# Recognition at the loop and helix of a HicB antitoxin

A phenylalanine, set in a loop between a methionine and two glycines, was the most distinctive residue of this site. Beside the loop lay a short strand bearing a histidine and a helix mixing nonpolar side chains with glutamates. The target was a HicB family antitoxin from a Verrucomicrobiales bacterium, possibly a single domain of it. Every structure and binding outcome described here was computed, and none was measured.

Target sequence: MKKTELKAKAARYVKIVEWSDEDRCFVGTCPGLMFGGVHGTDEAKVYAELCQATEEVISLMESEGHRLPPGTAKPSYSGKVLLRLEPAVHQRLALQAQGNGESLNAFLTRKLVAG

Starting minibinder, 80 residues: MSVLEEVRERLKNAKYVIIQYLEDDTLDLIVDGKKYTIKASDEEIKEILKEFAKEFVGASSLKELADGGKIGVVLLSRKR

The two are predicted to dock like this:
Amino acid sequence: MKKTELKAKAARYVKIVEWSDEDRCFVGTCPGLMFGGVHGTDEAKVYAELCQATEEVISLMESEGHRLPPGTAKPSYSGKVLLRLEPAVHQRLALQAQGNGESLNAFLTRKLVAG
Amino acid sequence: MSVLEEVRERLKNAKYVIIQYLEDDTLDLIVDGKKYTIKASDEEIKEILKEFAKEFVGASSLKELADGGKIGVVLLSRKR
């Protein structure tokens, strides 16, 4: 895998560097990709090491044929939502949509967009 | 050389290590860009975790992986 491709994949994962009172140092983590983290007294160096470690983890996963976890840095929205409704409410909305000549999805979308 | 002694030797000068526990009693260590594959029983892995907890951040996450037989990737770095 090319280095620029690894960097692009690693950018999809949020990286956190924060001070730890318990460890008395900075700790860098990458939630959603791996457990644990790196640590050190130099915040910028911790971040650089975390970036390199993230690339190494991605390389390991792909070399073994594993699918990468979903990215965390920029969540995507599918447009799909599961609504759990009281049965009577569900029926009322479905009948209102039918009366308007709309699918239930179209009816609900119009209502939600209008506020 | 015991499994524990081999692990200590591989990590002797490491700043951090990437660890993956695989279902076939196999532990992959990535140190300084090199992969070392180590066969280790569940009991040996528990001993390795005790050693890591002394020197590395994040070693407690390995315990959950080993106890559950889960496949996961853990990044550990030295505390000092």

The binder's fourth strand paired with the backbone of target Phe35 and Gly37, while its first three strands faced the helix. Each mutant was made from, and compared with, the best design so far, called the incumbent. All edits were to the binder.

## The first strand against the helix

Ile18→Asp greatly weakened the predicted interface. This first-strand isoleucine had packed against target Glu56 and Val57, and the mutant could not be placed with confidence. Aspartate probably sacrificed nonpolar contact while bringing a negative charge near the glutamate.

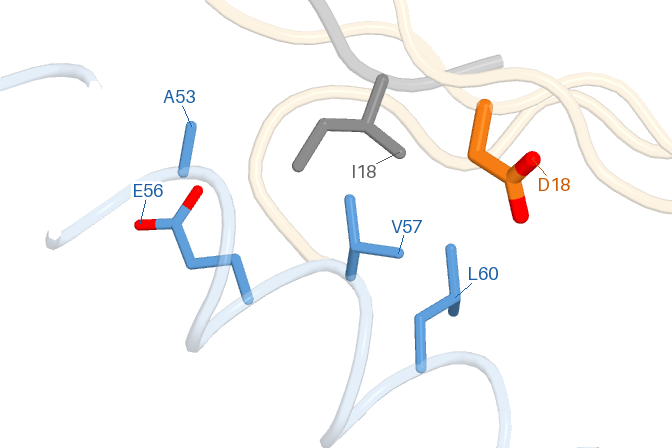
Ile18→Asp beside target Ala53, Glu56, Val57 and Leu60, with the old side chain gray, the new one orange and target residues blue. Each close-up shows one of several predicted models, with close polar atoms joined by dashes; the text counts only contacts that most of the models share.

Ile18→Tyr gave a mutant whose computed binding was weaker than the incumbent's. Again no reliable pose emerged. Tyrosine is uncharged but bulkier, so the two edits together suggested that the space by target Glu56 and Val57 suited a compact aliphatic group.

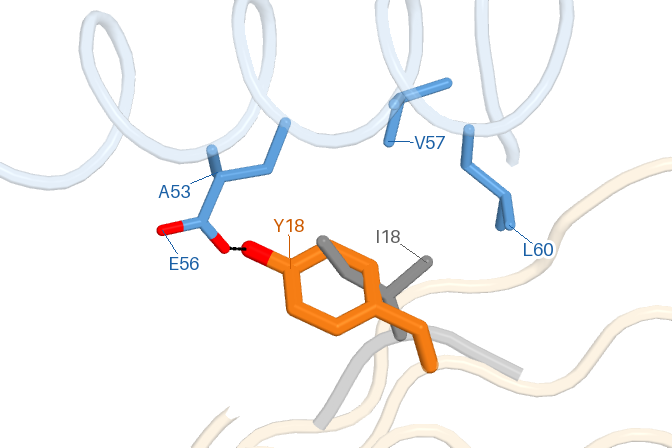
Ile18→Tyr beside target Ala53, Glu56, Val57 and Leu60.

## The fourth strand and its neighbors

The mutant combining Tyr16→Gln, Asp28→Lys and Leu75→Met showed poorer predicted binding. In the first strand, Tyr16 had rested on target Val38, Ala53 and Glu56, hydrogen-bonding to the last. In the fourth, Leu75 had packed against target Met34, Gly37, Val38 and Ala53. Lost packing may have outweighed any benefit of reversing Asp28's charge near target Glu64, but the pose was too uncertain to tell.

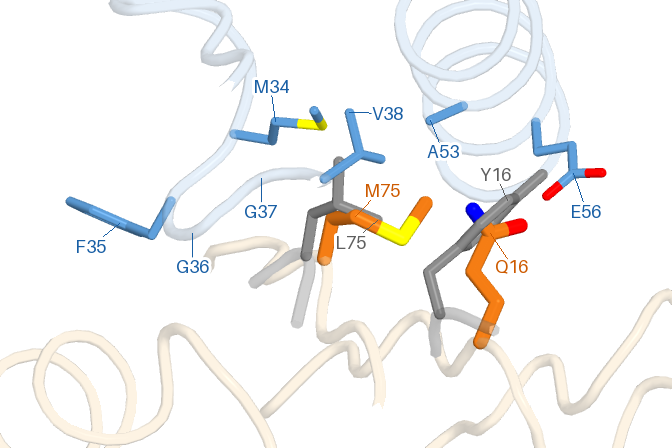
Leu75→Met and Tyr16→Gln near target Met34, Val38, Ala53 and Glu56.

Tyr16→Arg, Val73→Lys and Arg80→Tyr together weakened the modelled interface, leaving no dependable pose. Binder Val73, just before the fourth strand, had nestled against target Met34, Val57 and Met61, an unpromising place for a charge. The tyrosine ring at 16 was also gone, and terminal Arg80 had bonded through its backbone to target His39, so no single cause could be assigned.

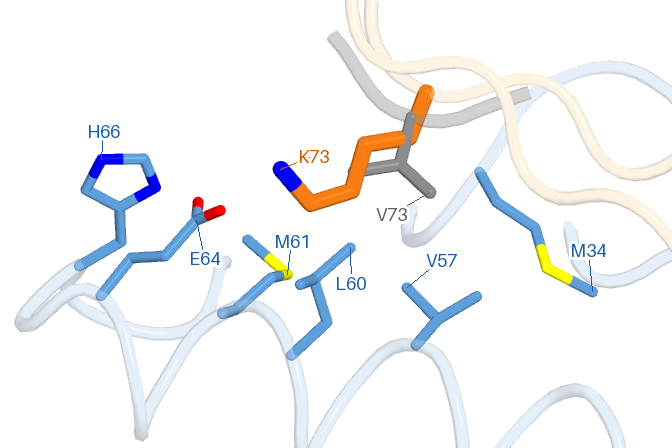
Val73→Lys near target Met34, Val57, Leu60 and Met61.

For Asn13→Gly, Leu75→Ile and Ser77→Lys, predicted binding was far weaker than the incumbent's, and the binder's placement was uncertain. Asn13, in the first helix, had made no steady contact. Ser77, however, had hydrogen-bonded to target Gly37 and His39 while touching Val38. A long lysine there, or altered branching at 75, may have disturbed the strand pairing. The starting design remained the incumbent.

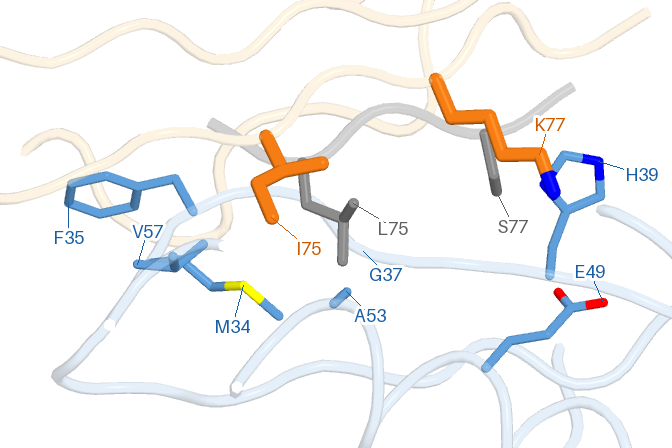
Leu75→Ile and Ser77→Lys near target Met34, Phe35, Gly37 and His39.

The Lys35→Gln, Ile71→Glu and Val73→Pro mutant showed much better predicted binding and became the incumbent. Binder residue 35, in the third strand, exchanged a salt bridge with target Glu64 for packing on Leu60 and a hydrogen bond to Ser63. Glu71, in the third helix, grazed target Phe35, where isoleucine had made no steady contact. Pro73 lost valine's contact with target Met34 but kept those with Val57 and Met61, and the backbone bond to Phe35. Its ring may have stiffened the approach to the strand, although the edits shared the credit.

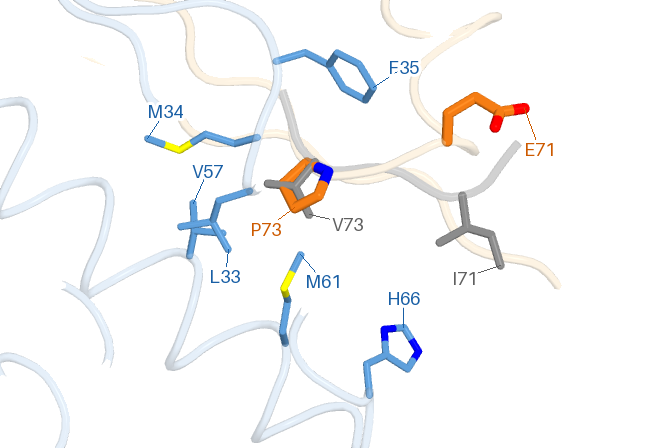
Val73→Pro and Ile71→Glu near target Met34, Phe35, Val57 and Met61.

## The pair of glutamates at 49 and 56

Lys15→Arg strengthened the modelled interface and was carried forward. This loop lysine had only brushed target Glu49. Arginine packed against it, formed a salt bridge with it and hydrogen-bonded to the backbone of target His39. The broad guanidinium group apparently served both partners well enough to offset the nearby positive charge of target Lys45.

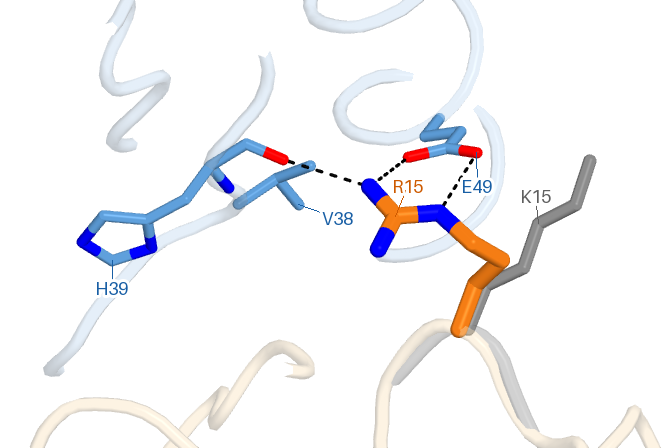
Lys15→Arg beside target Val38, His39 and Glu49.

With Tyr16→His, computed binding fell below the incumbent's. Tyrosine had hydrogen-bonded to target Gln52 and Glu56 and packed on Ala53 and Glu56. Histidine kept the Glu56 bond and Ala53 contact and engaged Glu49, but lost the Gln52 bond and its packing on Glu56. The larger ring probably covered this stretch of helix better.

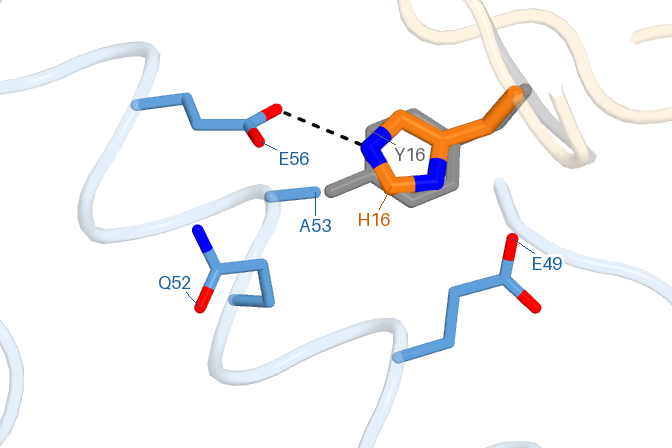
Tyr16→His beside target Glu49, Gln52, Ala53 and Glu56.

## The far end of the helix

The Leu22→Tyr, Glu71→Ile and Pro73→His mutant showed far poorer predicted binding. First-strand residue 22 traded packing on target Glu64 and His66 for a hydrogen bond to Glu64, and residue 71 lost touch with target Phe35. His73 kept proline's contacts and added target Met34, yet binder Asp28 and Gln35 left target Leu60, and Ile30 left Glu56. The larger side chains may have eased the sheet away from the helix.

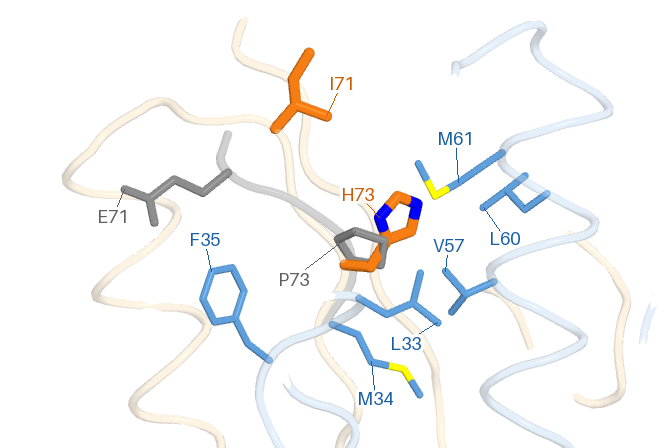
Pro73→His and Glu71→Ile near target Met34, Phe35, Val57 and Met61.

Gln20→His strengthened the predicted interface, giving a new incumbent. The first-strand glutamine had leaned on target Leu60, whereas histidine both packed against target Glu64 and hydrogen-bonded to it. Binder Asp28 also gained packing on Glu64. A flat ring able to donate a hydrogen bond seemed well matched to this glutamate.

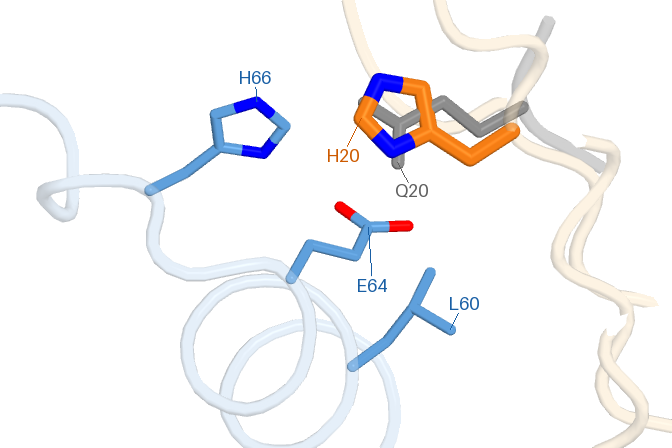
Gln20→His beside target Leu60, Glu64 and His66.

## Around the phenylalanine

For Gly68→Lys, computed binding was on par with the incumbent's, and the edit was not kept. Glycine in the third helix had made no steady contact, while lysine lay against target Phe35. A lysine chain can pack well on an aromatic ring, but this added contact brought no evident gain.

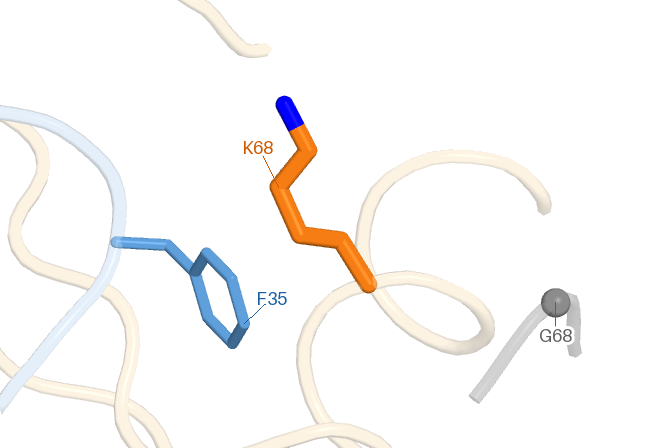
Gly68→Lys beside target Phe35, with the old binder laid onto the new pose.

The Val74→Thr mutant showed essentially unchanged predicted binding, so the incumbent stood. Both fourth-strand residues packed on target Phe35. Threonine has nearly the same branched shape as valine, which probably mattered more here than a wholly nonpolar surface.

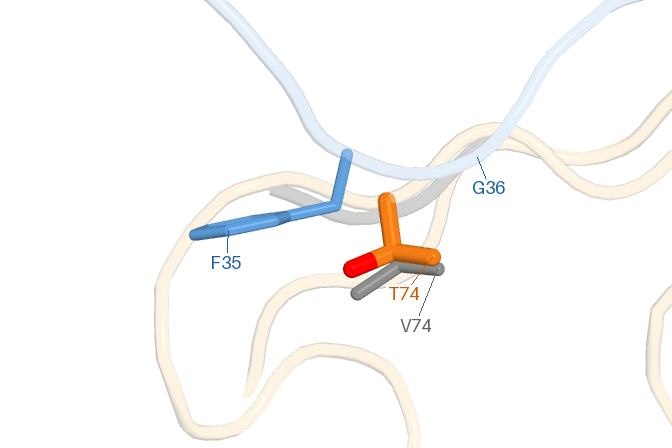
Val74→Thr beside target Phe35 and Gly36.

## The flanks and center of the sheet

Ile30→Val, Val57→Tyr and Gly68→Lys together strengthened the modelled interface, and all were carried forward. In the second strand, the shorter Val30 kept target Leu60 but released Glu56, and binder Ile18 lost a contact with target Ala53. The binder's loop residue 57, already touching target His39, reached Asp23 as well once it was tyrosine. Lys68 again lay on target Phe35. Since that edit alone had been neutral, the gain probably involved one or both of the others.

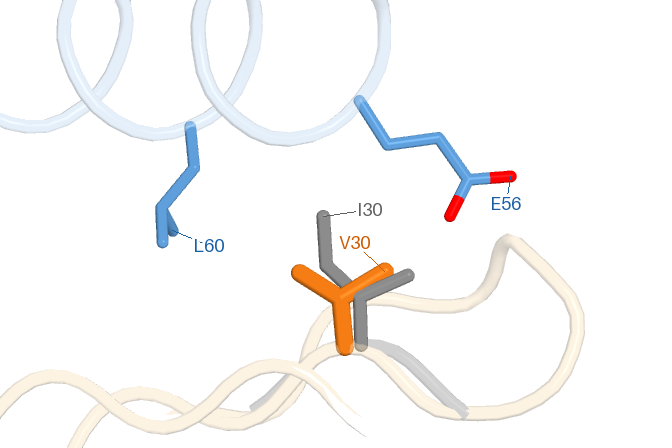
Ile30→Val beside target Glu56 and Leu60.

For Tyr16→Glu, Glu71→Phe and Ser77→Glu, predicted binding was far weaker than the incumbent's, and the pose shifted. Glu16 replaced tyrosine's packing and hydrogen bond with a like charge near target Glu56. Glu77 sat near target Glu49 and lacked serine's bonds to Gly37 and the His39 side chain. Binder Arg15 lost its salt bridge and hydrogen bond, and residues 68 and 71 left target Phe35, though Leu65 reached it. Repulsion from the acidic helix was a likely contributor.

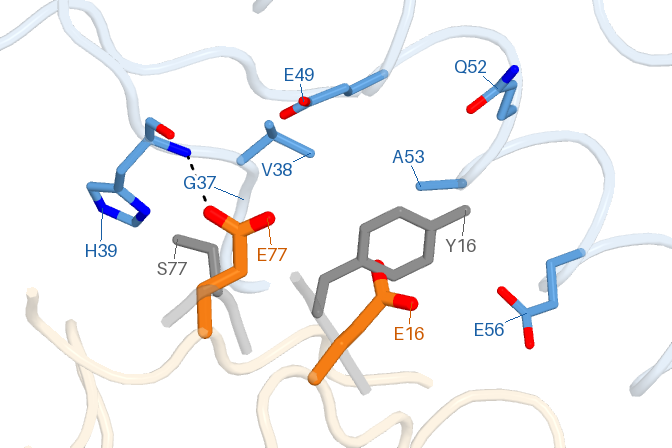
Ser77→Glu and Tyr16→Glu near target Gly37, His39, Glu49 and Glu56.

The Leu22→Gln, Val30→Lys and Ser77→Gln mutant showed much poorer predicted binding. Gln22 added hydrogen bonds to target Glu64 and His66, while Lys30 formed a salt bridge with target Glu56 and bonded to Ser59. Gln77 held target His39 but lost serine's bond to Gly37. Meanwhile, binder Tyr16 lost its bond to target Glu56, Arg15 its bond to His39, and Asp28 its packing on Leu60. The new polar contacts apparently did not compensate for those displaced.

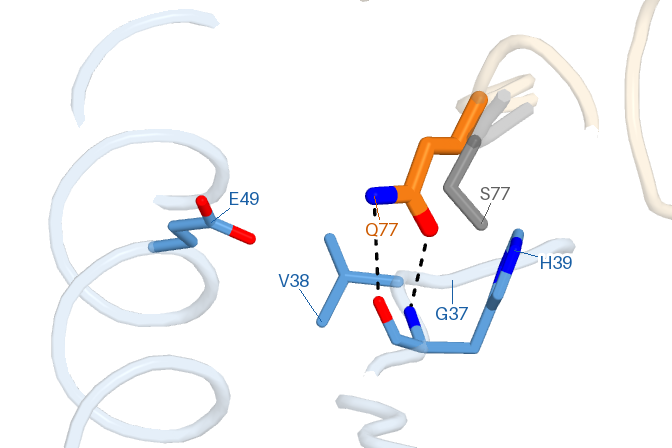
Ser77→Gln beside target Gly37, Val38, His39 and Glu49.

Gln35→Lys left the predicted interface about as strong as before and was not adopted. Like glutamine, the restored binder lysine packed on target Leu60 and hydrogen-bonded to Ser63, without regaining its original salt bridge. This hinted that the earlier large gain owed more to the edits at 71 and 73, although the surroundings had since changed.

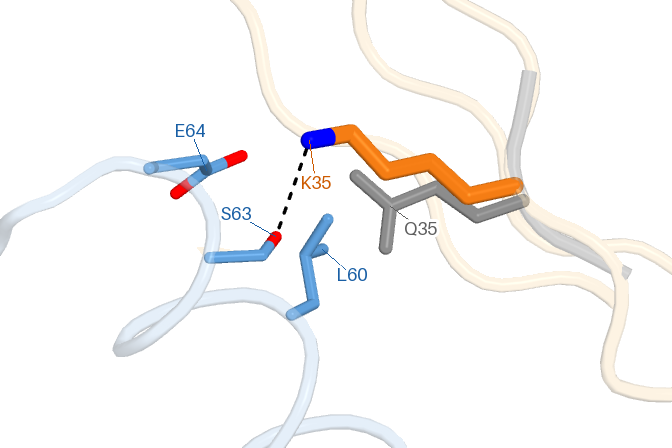
Gln35→Lys beside target Leu60, Ser63 and Glu64.

## What the site favored

The last incumbent was the best design overall, with a confidently modelled interface and far better predicted binding than the start. It carried Lys15→Arg, Gln20→His, Ile30→Val, Lys35→Gln, Val57→Tyr, Gly68→Lys, Ile71→Glu and Val73→Pro.

Final sequence: MSVLEEVRERLKNARYVIIHYLEDDTLDLVVDGKQYTIKASDEEIKEILKEFAKEFYGASSLKELADKGKEGPVLLSRKR

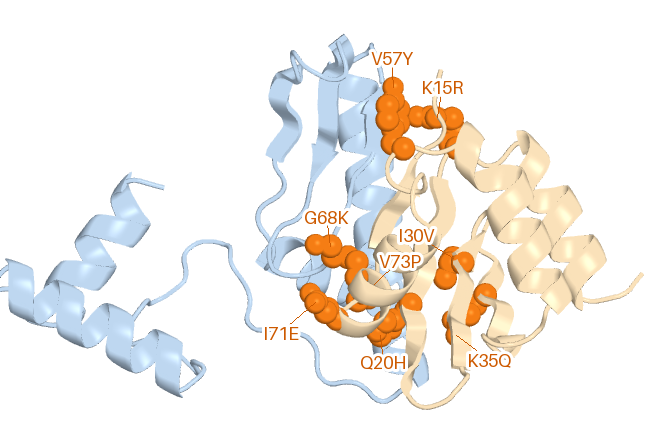
The final complex, with the target pale blue, the binder pale orange and side chains that differ from the start shown as orange spheres.

The predictions favored a binder that paired its backbone with target Phe35 and Gly37, using proline at 73, leucine at 75 and a small serine at 77, although these positions were only varied alongside others. Against the target's helix, single edits supported a compact aliphatic residue at binder position 18 and tyrosine at 16, with arginine at 15 for Glu49 and histidine at 20 for Glu64. Valine at 30 and tyrosine at 57 were favored as part of a group. Binder positions 35, 68 and 74 tolerated the alternatives tried.

The predictions disfavored acidic side chains near target Glu49 and Glu56, an aromatic ring at binder position 18, and combinations that lengthened residue 77 or put lysine or histidine at 73. Added polar contacts were a poor trade when they came at the cost of established packing and bonds to the target's backbone.